# Tuning a minibinder against a J domain-containing protein

The target is a J domain-containing protein from the PVC group, possibly a single domain of it: MLRLFEPTNVISLERAEVLSEATIDNFHFKVTLNPVEKSSCILWFKDCLVSDIFEALGKFSYFDKRNVLDFIVRYSTSVDLREEIDKRHFERRIDNLSPSYFKVIETLDERSKESAYRTLYDLDDIIEKGELAKKRKIMAKKFHPDAGGDHRAMTVINEAYEFLLTRATP

The starting binder has 65 residues: GAEELRAMLSKYSVANLKRILKMTRIFIAFTENADKADPKKKADMLDFLRTLESETEKEIARKEQ

The predicted pose of the binder on its target:
């Protein structure tokens, strides 16, 4: 699990008195009382797509601008964190795909297939070769016959890969 | 200050700036909903975050020209 900040000198979240909490998209925030320093609170953060564990960002009552800025920048520019987030988003997307979804794609004409392939791989106008390869590997783990997947699904996934590769940038 | 933010932001790619912008907006939304926070500290943090948002938007526009 990726840790974004060093732990503060605080009791664990499980024992802390929660004063407020908010969810914005996949981000959970909690504010707890600081039992050591009663004039302050602790701000806790969790990205539900990345972690099941809250991390302390710092003292809430004094809103440390430097800590917030450092968090925003580190979270936003970390290649490893971005890759994990993108992977989990894609994994959740493909968990809902059924065998009938792949069967429909097989029956499409050539013109409709490009749009369906882009949708299967959750890709925009620009296709990066590395991103394409990563997504194929993720889908193979779920849909490969050895993992209990429908053999037809992997055929479609591979056909889409070969097609999209011709449209990918180096 | 705004000048310091501008200097810091100038070194990031458009892709990274767009992610910074998204997270900045998430923190704005959270801070706006922090009803039990000290009103002065809440206002001060919002001012900072909106300055960050504005400077990030400007840098994105500059780099996309």
């Amino acid at each position: 699990m990726l840790r974004l900040f060093e732990p503060t000198n605080v009791i664990s979240l499980e024992r802390a008195e929660v004063l407020s909490e908010a969810t914005i998209d996949n981000f959970h925030f909690k504010v707890t009382l600081n039992p050591v320093e009663k004039s302050s609170c602790i701000l806790w953060f969790k990205d539900c797509l990345v972690s099941d564990i809250f991390e302390a960002l710092g003292k809430f009552s004094y809103f440390d601008k430097r800590n917030v800025l450092d968090f925003i920048v580190r979270y936003s520019t970390s290649v490893d964190l971005r890759e994990e987030i993108d992977k989990r988003h894609f994994e959740r997307r493909i968990d809902n795909l059924s065998p009938s979804y792949f069967k429909v794609i097989e029956t499409l004409d050539e013109r409709s297939k490009e749009s369906a392939y882009r949708t299967l791989y959750d890709l925009d106008d620009i296709i990066e070769k590395g991103e394409l390869a990563k997504k194929r590997k993720i889908m193979a783990k779920k849909f490969h016959p050895d993992a209990g997947g429908d053999h037809r699904a992997m055929t479609v996934i591979n056909e889409a890969y070969e097609f999209l590769l011709t449209r990918a940038t180096p | 200050g705004a000048e310091e933010l501008r200097a810091m932001l100038s070194k990031y790619s458009v892709a990274n700036l767009k992610r910074i912008l998204k997270m900045t907006r998430i923190f704005i939304a959270f801070t706006e909903n922090a009803d039990k926070a000290d009103p002065k500290k809440k206002a001060d943090m919002l001012d900072f975050l909106r300055t960050l948002e504005s400077e990030t938007e400007k840098e994105i526009a500059r780099k996309e020209q």

The site spans a target helix, from Lys65 to Thr77, and neighboring strands bearing Ala22, Ile24, Phe29 and Leu43. The binder lays its second helix across this largely hydrophobic surface, flanked by its first and third.

Structures and outcomes here are all predictions, untested by experiment. Each design mutates the baseline, the best binder so far, and is compared with it.

## Design 1: Leu5Phe, Arg19Ser and Met23Leu

What do these mutations do along the target helix? Binder Leu5 grazes the target's Leu69, Arg19 meets its Ser76 and like-charged Arg82, and Met23 covers its Phe27, Ile72 and Tyr75.

Result: The design comes out behind in the prediction. Phe5 settles against Leu69 and Ser19 removes the charge conflict, but Leu23 misses target Phe27. The shorter side chains may give up too much surface.

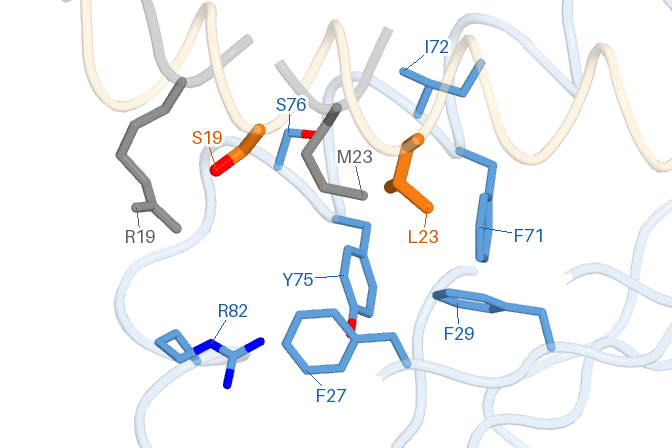
Met23Leu and Arg19Ser near target Ile72, Tyr75 and Ser76, with old side chains gray, new ones orange and target residues blue. Only one of the repeated predictions is pictured each time, with dashes for its possible hydrogen bonds; some don't hold up in repeat predictions, and the text doesn't count them.

## Design 2: Thr31Val

Does the hydroxyl matter on binder Thr31, which rests against target Phe63?

Result: The prediction is about level, so the starting binder stays. Valine, similar in shape, keeps the same contact.

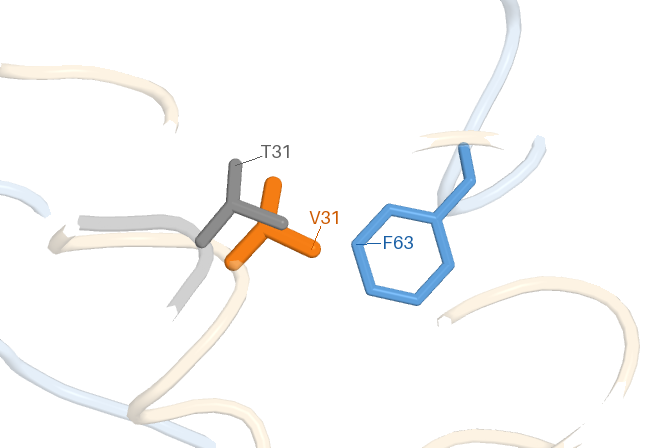
Thr31Val beside target Phe63.

## Design 3: Arg19Asp and Ile26Gln

How does a charge reversal fare alongside a polar swap? Binder Arg19 lies near target Arg82, while Ile26 contacts the target's Ile24, Phe27 and Phe29.

Result: This pair comes out behind in the prediction. Asp19 forms a salt bridge with Arg82, but Gln26 loses target Phe27, and binder Asp44 loses its bridge to target Lys65. An amide probably suits this oily patch poorly, though the mutations cannot be separated.

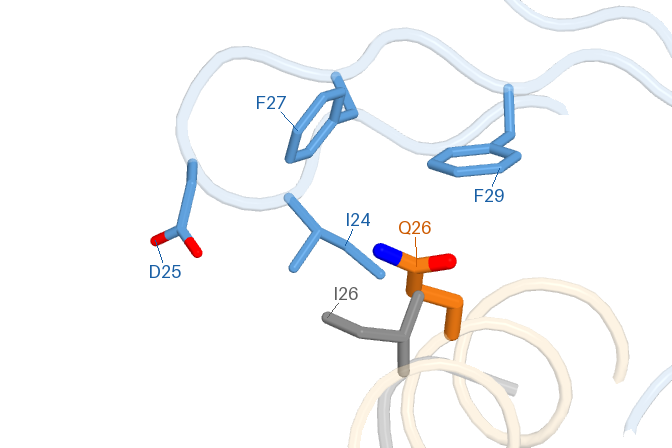
Ile26Gln with target Ile24, Phe27 and Phe29.

## Design 4: Ile26Glu and Ala34Pro

What about an acid at binder Ile26, on that same patch, and a proline at Ala34, a loop residue with no steady contact?

Result: In the prediction, the design falls behind. Glu26 retains only target Ile24, and Pro34 just brushes target Leu19. Placing a charge against hydrophobic rings is a plausible cost.

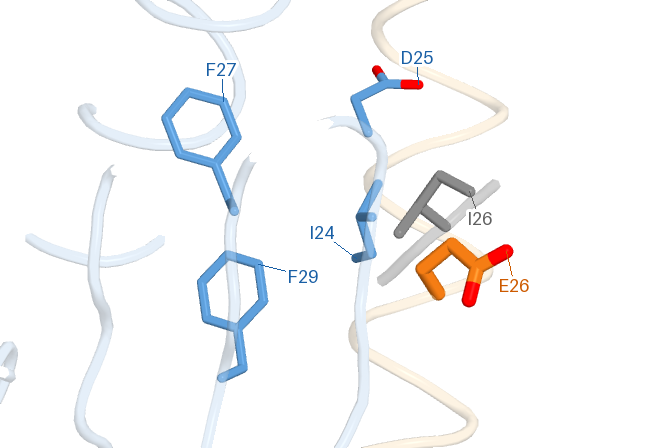
Ile26Glu near target Ile24, Phe27 and Phe29.

## Design 5: Gly1Ser, Ala15Lys and Phe30Leu

What happens when two free positions change along with an interface ring? Binder Gly1 and Ala15 have no steady partners, while Phe30 sits on the target's Ala22, Phe29 and Leu43.

Result: The trio comes out ahead in the prediction and becomes the baseline. Ser1 stays free, and Lys15 pairs with target Glu128. Leu30 lies along the target's Ser20, Glu21, Ala22, Phe29 and Val31, with a backbone hydrogen bond to Ser20. Binder Phe27 now reaches target Leu43, Phe60 and Tyr62, so the smaller leucine may let its neighbor seat better, although Lys15 could also contribute.

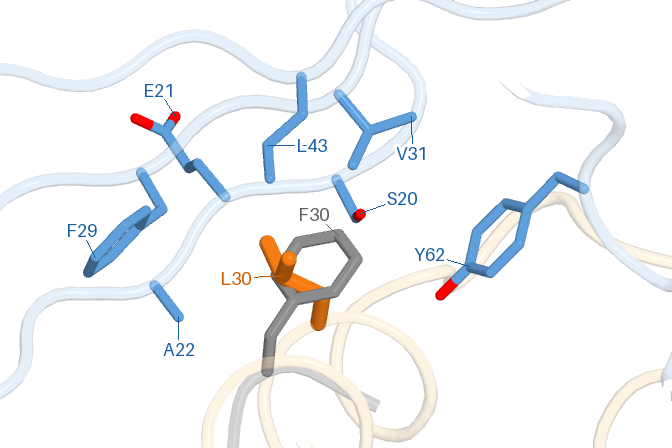
Phe30Leu among target Ser20, Ala22, Phe29, Val31 and Leu43.

## Design 6: Met23Arg and Leu30Ala

How do two hydrophobic positions take a charge and a truncation? Binder Met23 contacts target Ile72 and Tyr75, and Leu30 lies on the strands.

Result: The prediction puts this design far behind. Arg23 keeps only Tyr75, while Ala30 has just backbone hydrogen bonds, to target Ser20 and Tyr62. Lost hydrophobic packing at both positions is the likely reason.

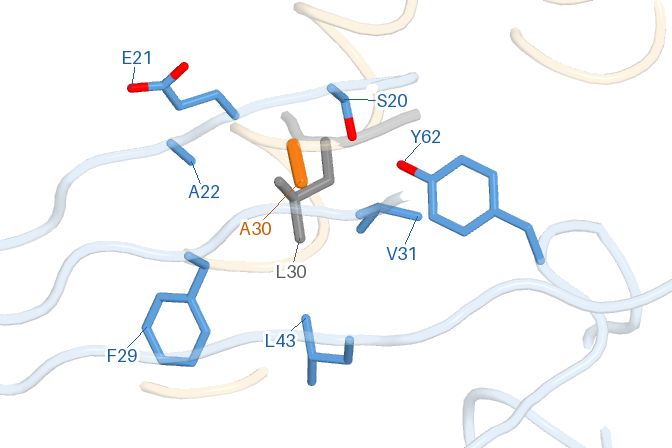
Leu30Ala facing target Ser20, Ala22, Phe29 and Tyr62.

## Design 7: Arg19Ser and Leu30Trp

What if binder Arg19, beside target Ser76 and Arg82, shrinks while Leu30, on the strands, grows?

Result: This one comes out behind in the prediction. Ser19 keeps Ser76. Trp30 reaches the target's Phe29, Leu43 and Phe60 but loses the bond to Ser20. Binder Phe27 loses target Phe60 and Tyr62, suggesting that the two rings compete for space.

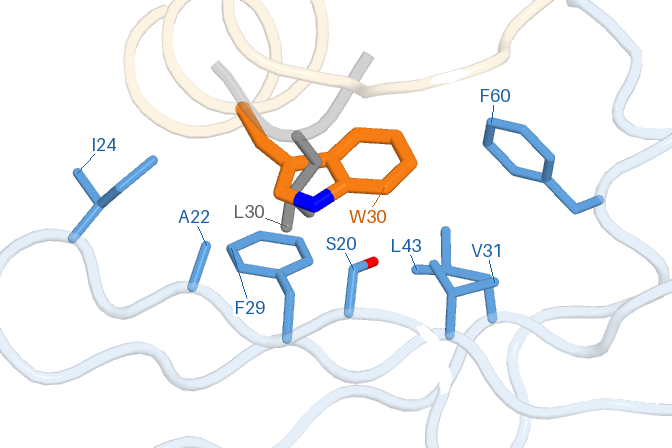
Leu30Trp with target Ser20, Phe29, Leu43 and Phe60.

## Design 8: Ile26Leu, Phe27Trp and Leu30Met

Are hydrophobic side chains interchangeable here? Binder Ile26 touches target Ile24 and Phe29, and Leu30 covers the strands. Binder Phe27 nestles among target Leu43, Phe60, Tyr62, Val68, Phe71 and Ile72.

Result: The combination lands behind in the prediction. Leu26 adds target Ala22 and Thr23, and Trp27 keeps the same partners, but Met30 leaves target Phe29 and Val31. Binder Lys15 also loses its salt bridge. Shape may matter as well as oiliness.

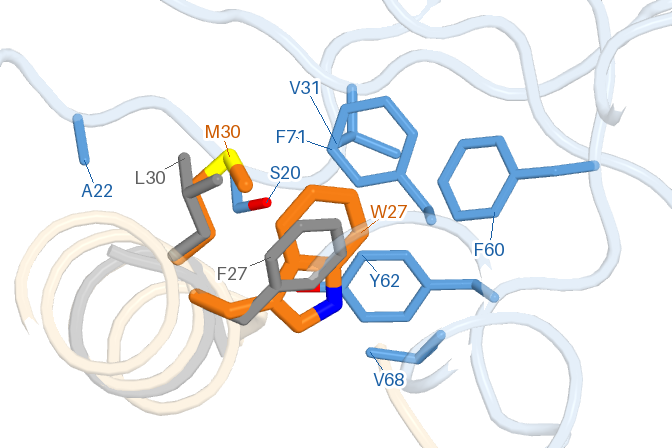
Phe27Trp and Leu30Met near target Ala22, Val31, Phe60 and Phe71.

## Design 9: Lys22Arg and Ala34Tyr

What do larger residues do at the margins? Binder Lys22 skims target Phe27, and Ala34 lightly touches the target's Leu19, Ser20 and Phe63.

Result: The pair comes out ahead in the prediction, and both mutations carry forward. Arg22 finds no steady partner, while Tyr34 lies against target Leu19, Tyr62 and Phe63. The ring plausibly extends the hydrophobic interface, though it is not tested alone.

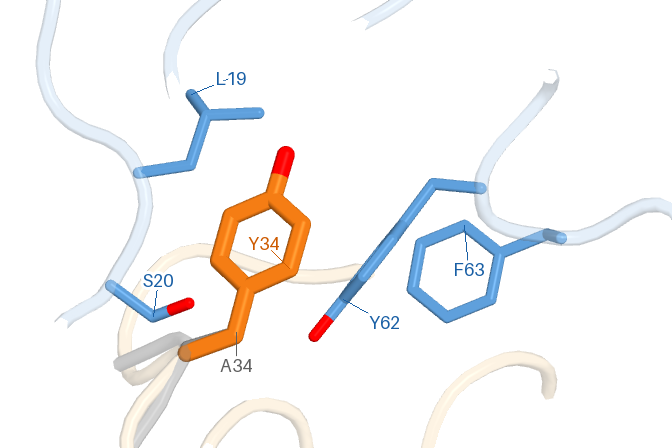
Ala34Tyr beside target Leu19, Tyr62 and Phe63.

## Design 10: Ala7Glu and Asn16Arg

Do extra charges matter at binder Ala7, which has no steady contact, and Asn16, which touches target Thr77?

Result: The design comes out even in the prediction and is not kept. Glu7 stays free and Arg16 still touches Thr77, so neither charge finds a partner.

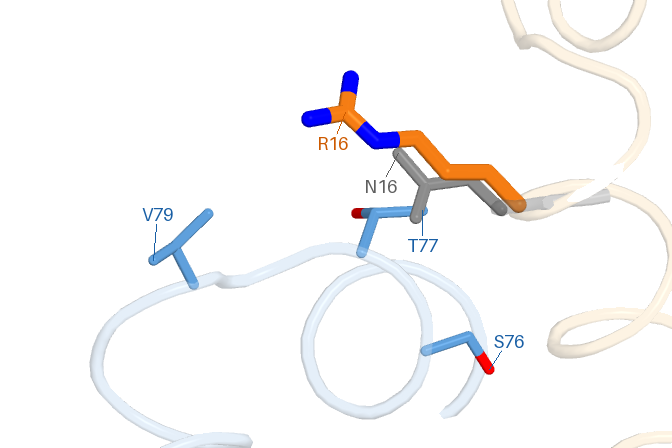
Asn16Arg near target Ser76, Thr77 and Val79.

## Design 11: Asp44Tyr

Can a ring stand in for binder Asp44, which forms a salt bridge with target Lys65?

Result: The prediction is essentially unchanged, and Asp44 stays. Tyr44 leans on Lys65, perhaps making up in packing what it loses in charge pairing.

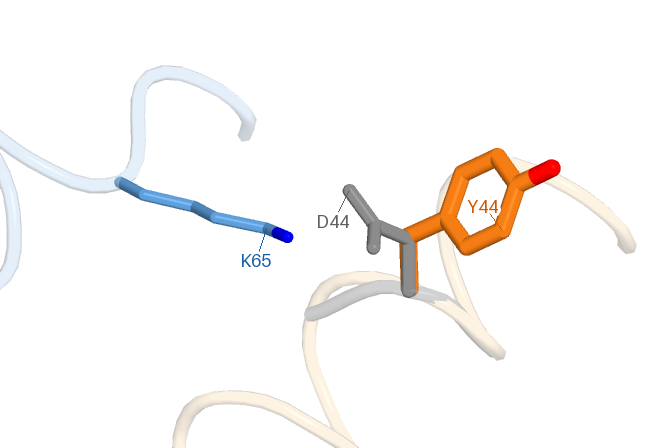
Asp44Tyr beside target Lys65.

## Design 12: Thr31Val

How does this mutation fare on the current baseline, where binder Thr31 hydrogen-bonds to target Tyr62?

Result: Valine comes out ahead in the prediction and joins the baseline. Val31 rests on target Phe63, which binder Phe27 now reaches too. Since the same swap is neutral in Design 2, its value seems to depend on its neighbors, perhaps with Leu30 and Tyr34 creating a more hydrophobic setting.

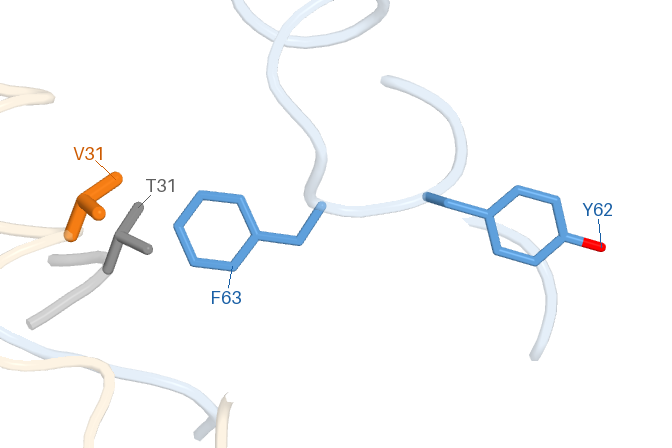
Thr31Val with target Tyr62 and Phe63.

## Design 13: Ala29Leu, Asn33Phe and Met45Phe

What does more hydrophobic bulk do? Binder Ala29 grazes target Ala22 and Ile24, Asn33 hydrogen-bonds to the backbone of target Glu21, and Met45 contacts target Phe63 and Asp64.

Result: These mutations come out behind in the prediction. Leu29 presses on Ala22 and Ile24, Phe33 trades the hydrogen bond for contact with Ala22, and Phe45 meets target Phe63, Lys65 and Val68. Binder Phe27 and Val31 both lose Phe63, so crowding may be a cost.

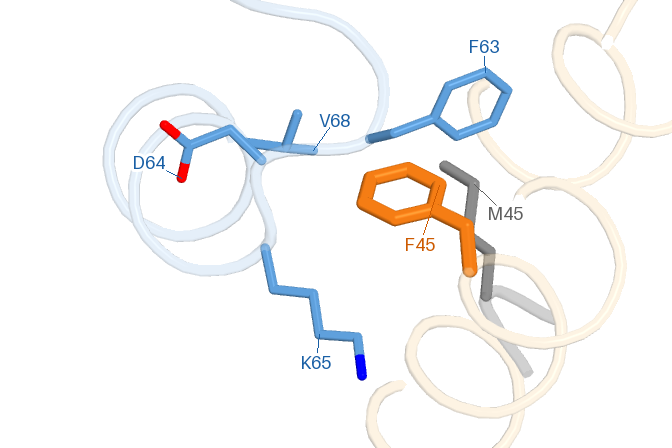
Met45Phe near target Phe63, Lys65 and Val68.

## Design 14: Leu30Ala

What does binder Leu30 contribute by itself? It bonds to target Ser20 and covers the target's Glu21, Ala22, Phe29, Lys30 and Val31.

Result: Alanine leaves the design far behind in the prediction. Ala30 touches only Phe29, the binder shifts, and its Phe27 loses target Leu43, Phe60 and Phe63. Leucine appears to hold the whole helix in position.

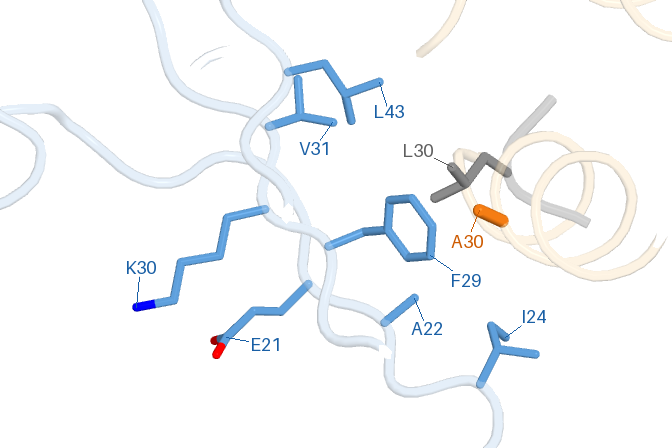
Leu30Ala facing target Ala22, Phe29 and Val31.

## Design 15: Arg19Tyr, Arg22Glu and Phe27Tyr

What follows from replacing two arginines and adding a hydroxyl? Binder Arg19 now forms salt bridges with target Asp80 and Glu83, Arg22 is free, and Phe27 fills the hydrophobic pocket.

Result: The design comes out far behind in the prediction. Tyr19 cannot form those bridges, Glu22 stays free, and Tyr27 loses target Leu43 and Phe63. Lost charge pairing and a hydroxyl in an oily pocket could both contribute.

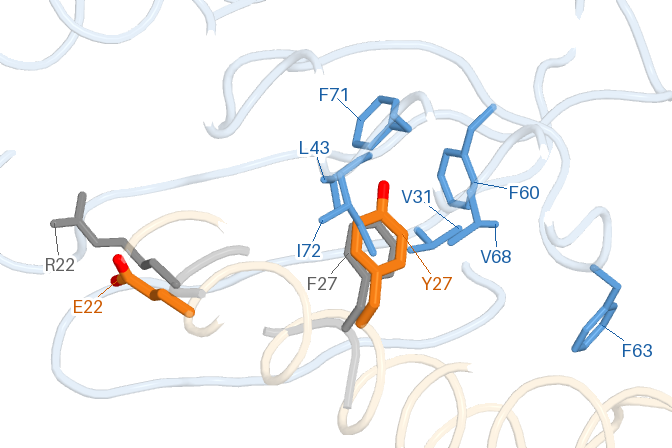
Phe27Tyr and Arg22Glu, shown with target Leu43, Phe60, Phe63 and Phe71.

## Design 16: Met23Leu and Asp44His

What happens on changing binder Met23, against target Ile72 and Tyr75, together with Asp44, paired with target Lys65?

Result: The prediction places this pair behind. Leu23 keeps its partners and adds target Phe71, while His44 has no steady contact. Unlike Tyr44, histidine offers nothing for the lost salt bridge, though Leu23 may share the cost.

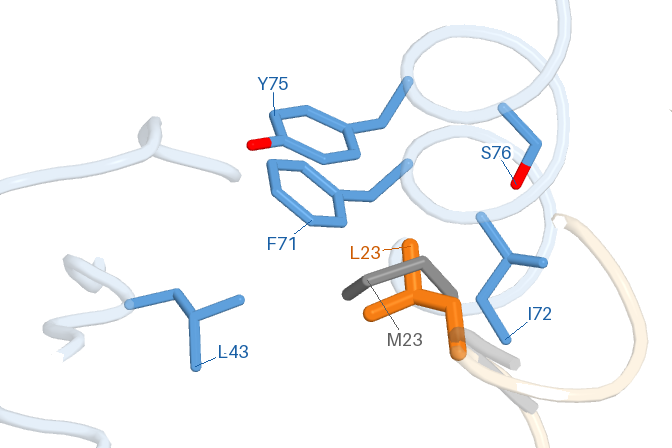
Met23Leu near target Phe71, Ile72 and Tyr75.

## The final binder

Design 12 is the best overall: SAEELRAMLSKYSVKNLKRILRMTRIFIALVENYDKADPKKKADMLDFLRTLESETEKEIARKEQ

It carries Gly1Ser, Ala15Lys, Lys22Arg, Phe30Leu, Thr31Val and Ala34Tyr. Its interface is confidently modelled, and it comes out far ahead of the start in the prediction.

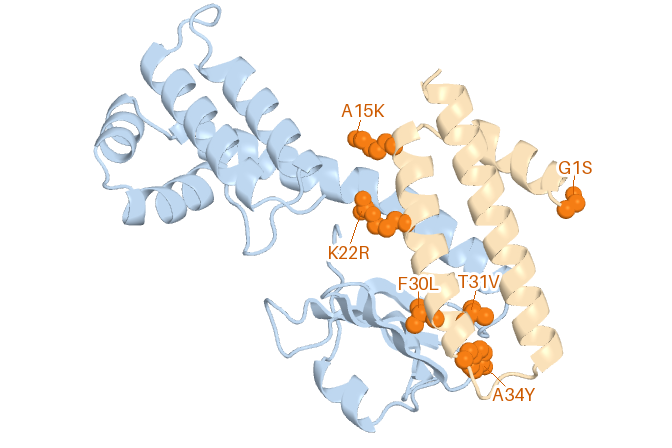
The final complex, with the target pale blue, the binder pale orange and side chains that differ from the start as orange spheres.

## What this target wants

The predictions favor a closely fitted hydrophobic face on the binder's second helix. Leucine at position 30, covering the target's strands, has the clearest support. Beside it, Phe27 fills the pocket lined by target Leu43, Phe60, Phe63, Val68, Phe71 and Ile72, while Val31 and Tyr34 cover target Phe63. Binder Met23 and Ile26 extend the face, although their replacements are only tested in combination.

At the rim, the favored design pairs binder Lys15 and Arg19 with target Glu83, and Arg19 also with Asp80. Binder position 44 appears to want contact with target Lys65, through either an acid or a tyrosine.

The predictions argue most strongly against shrinking binder position 30 to alanine. More tentatively, they disfavor polar or charged groups at 23, 26 and 27, larger rings at 27 and 30, and added bulk at 29, 33 and 45 together.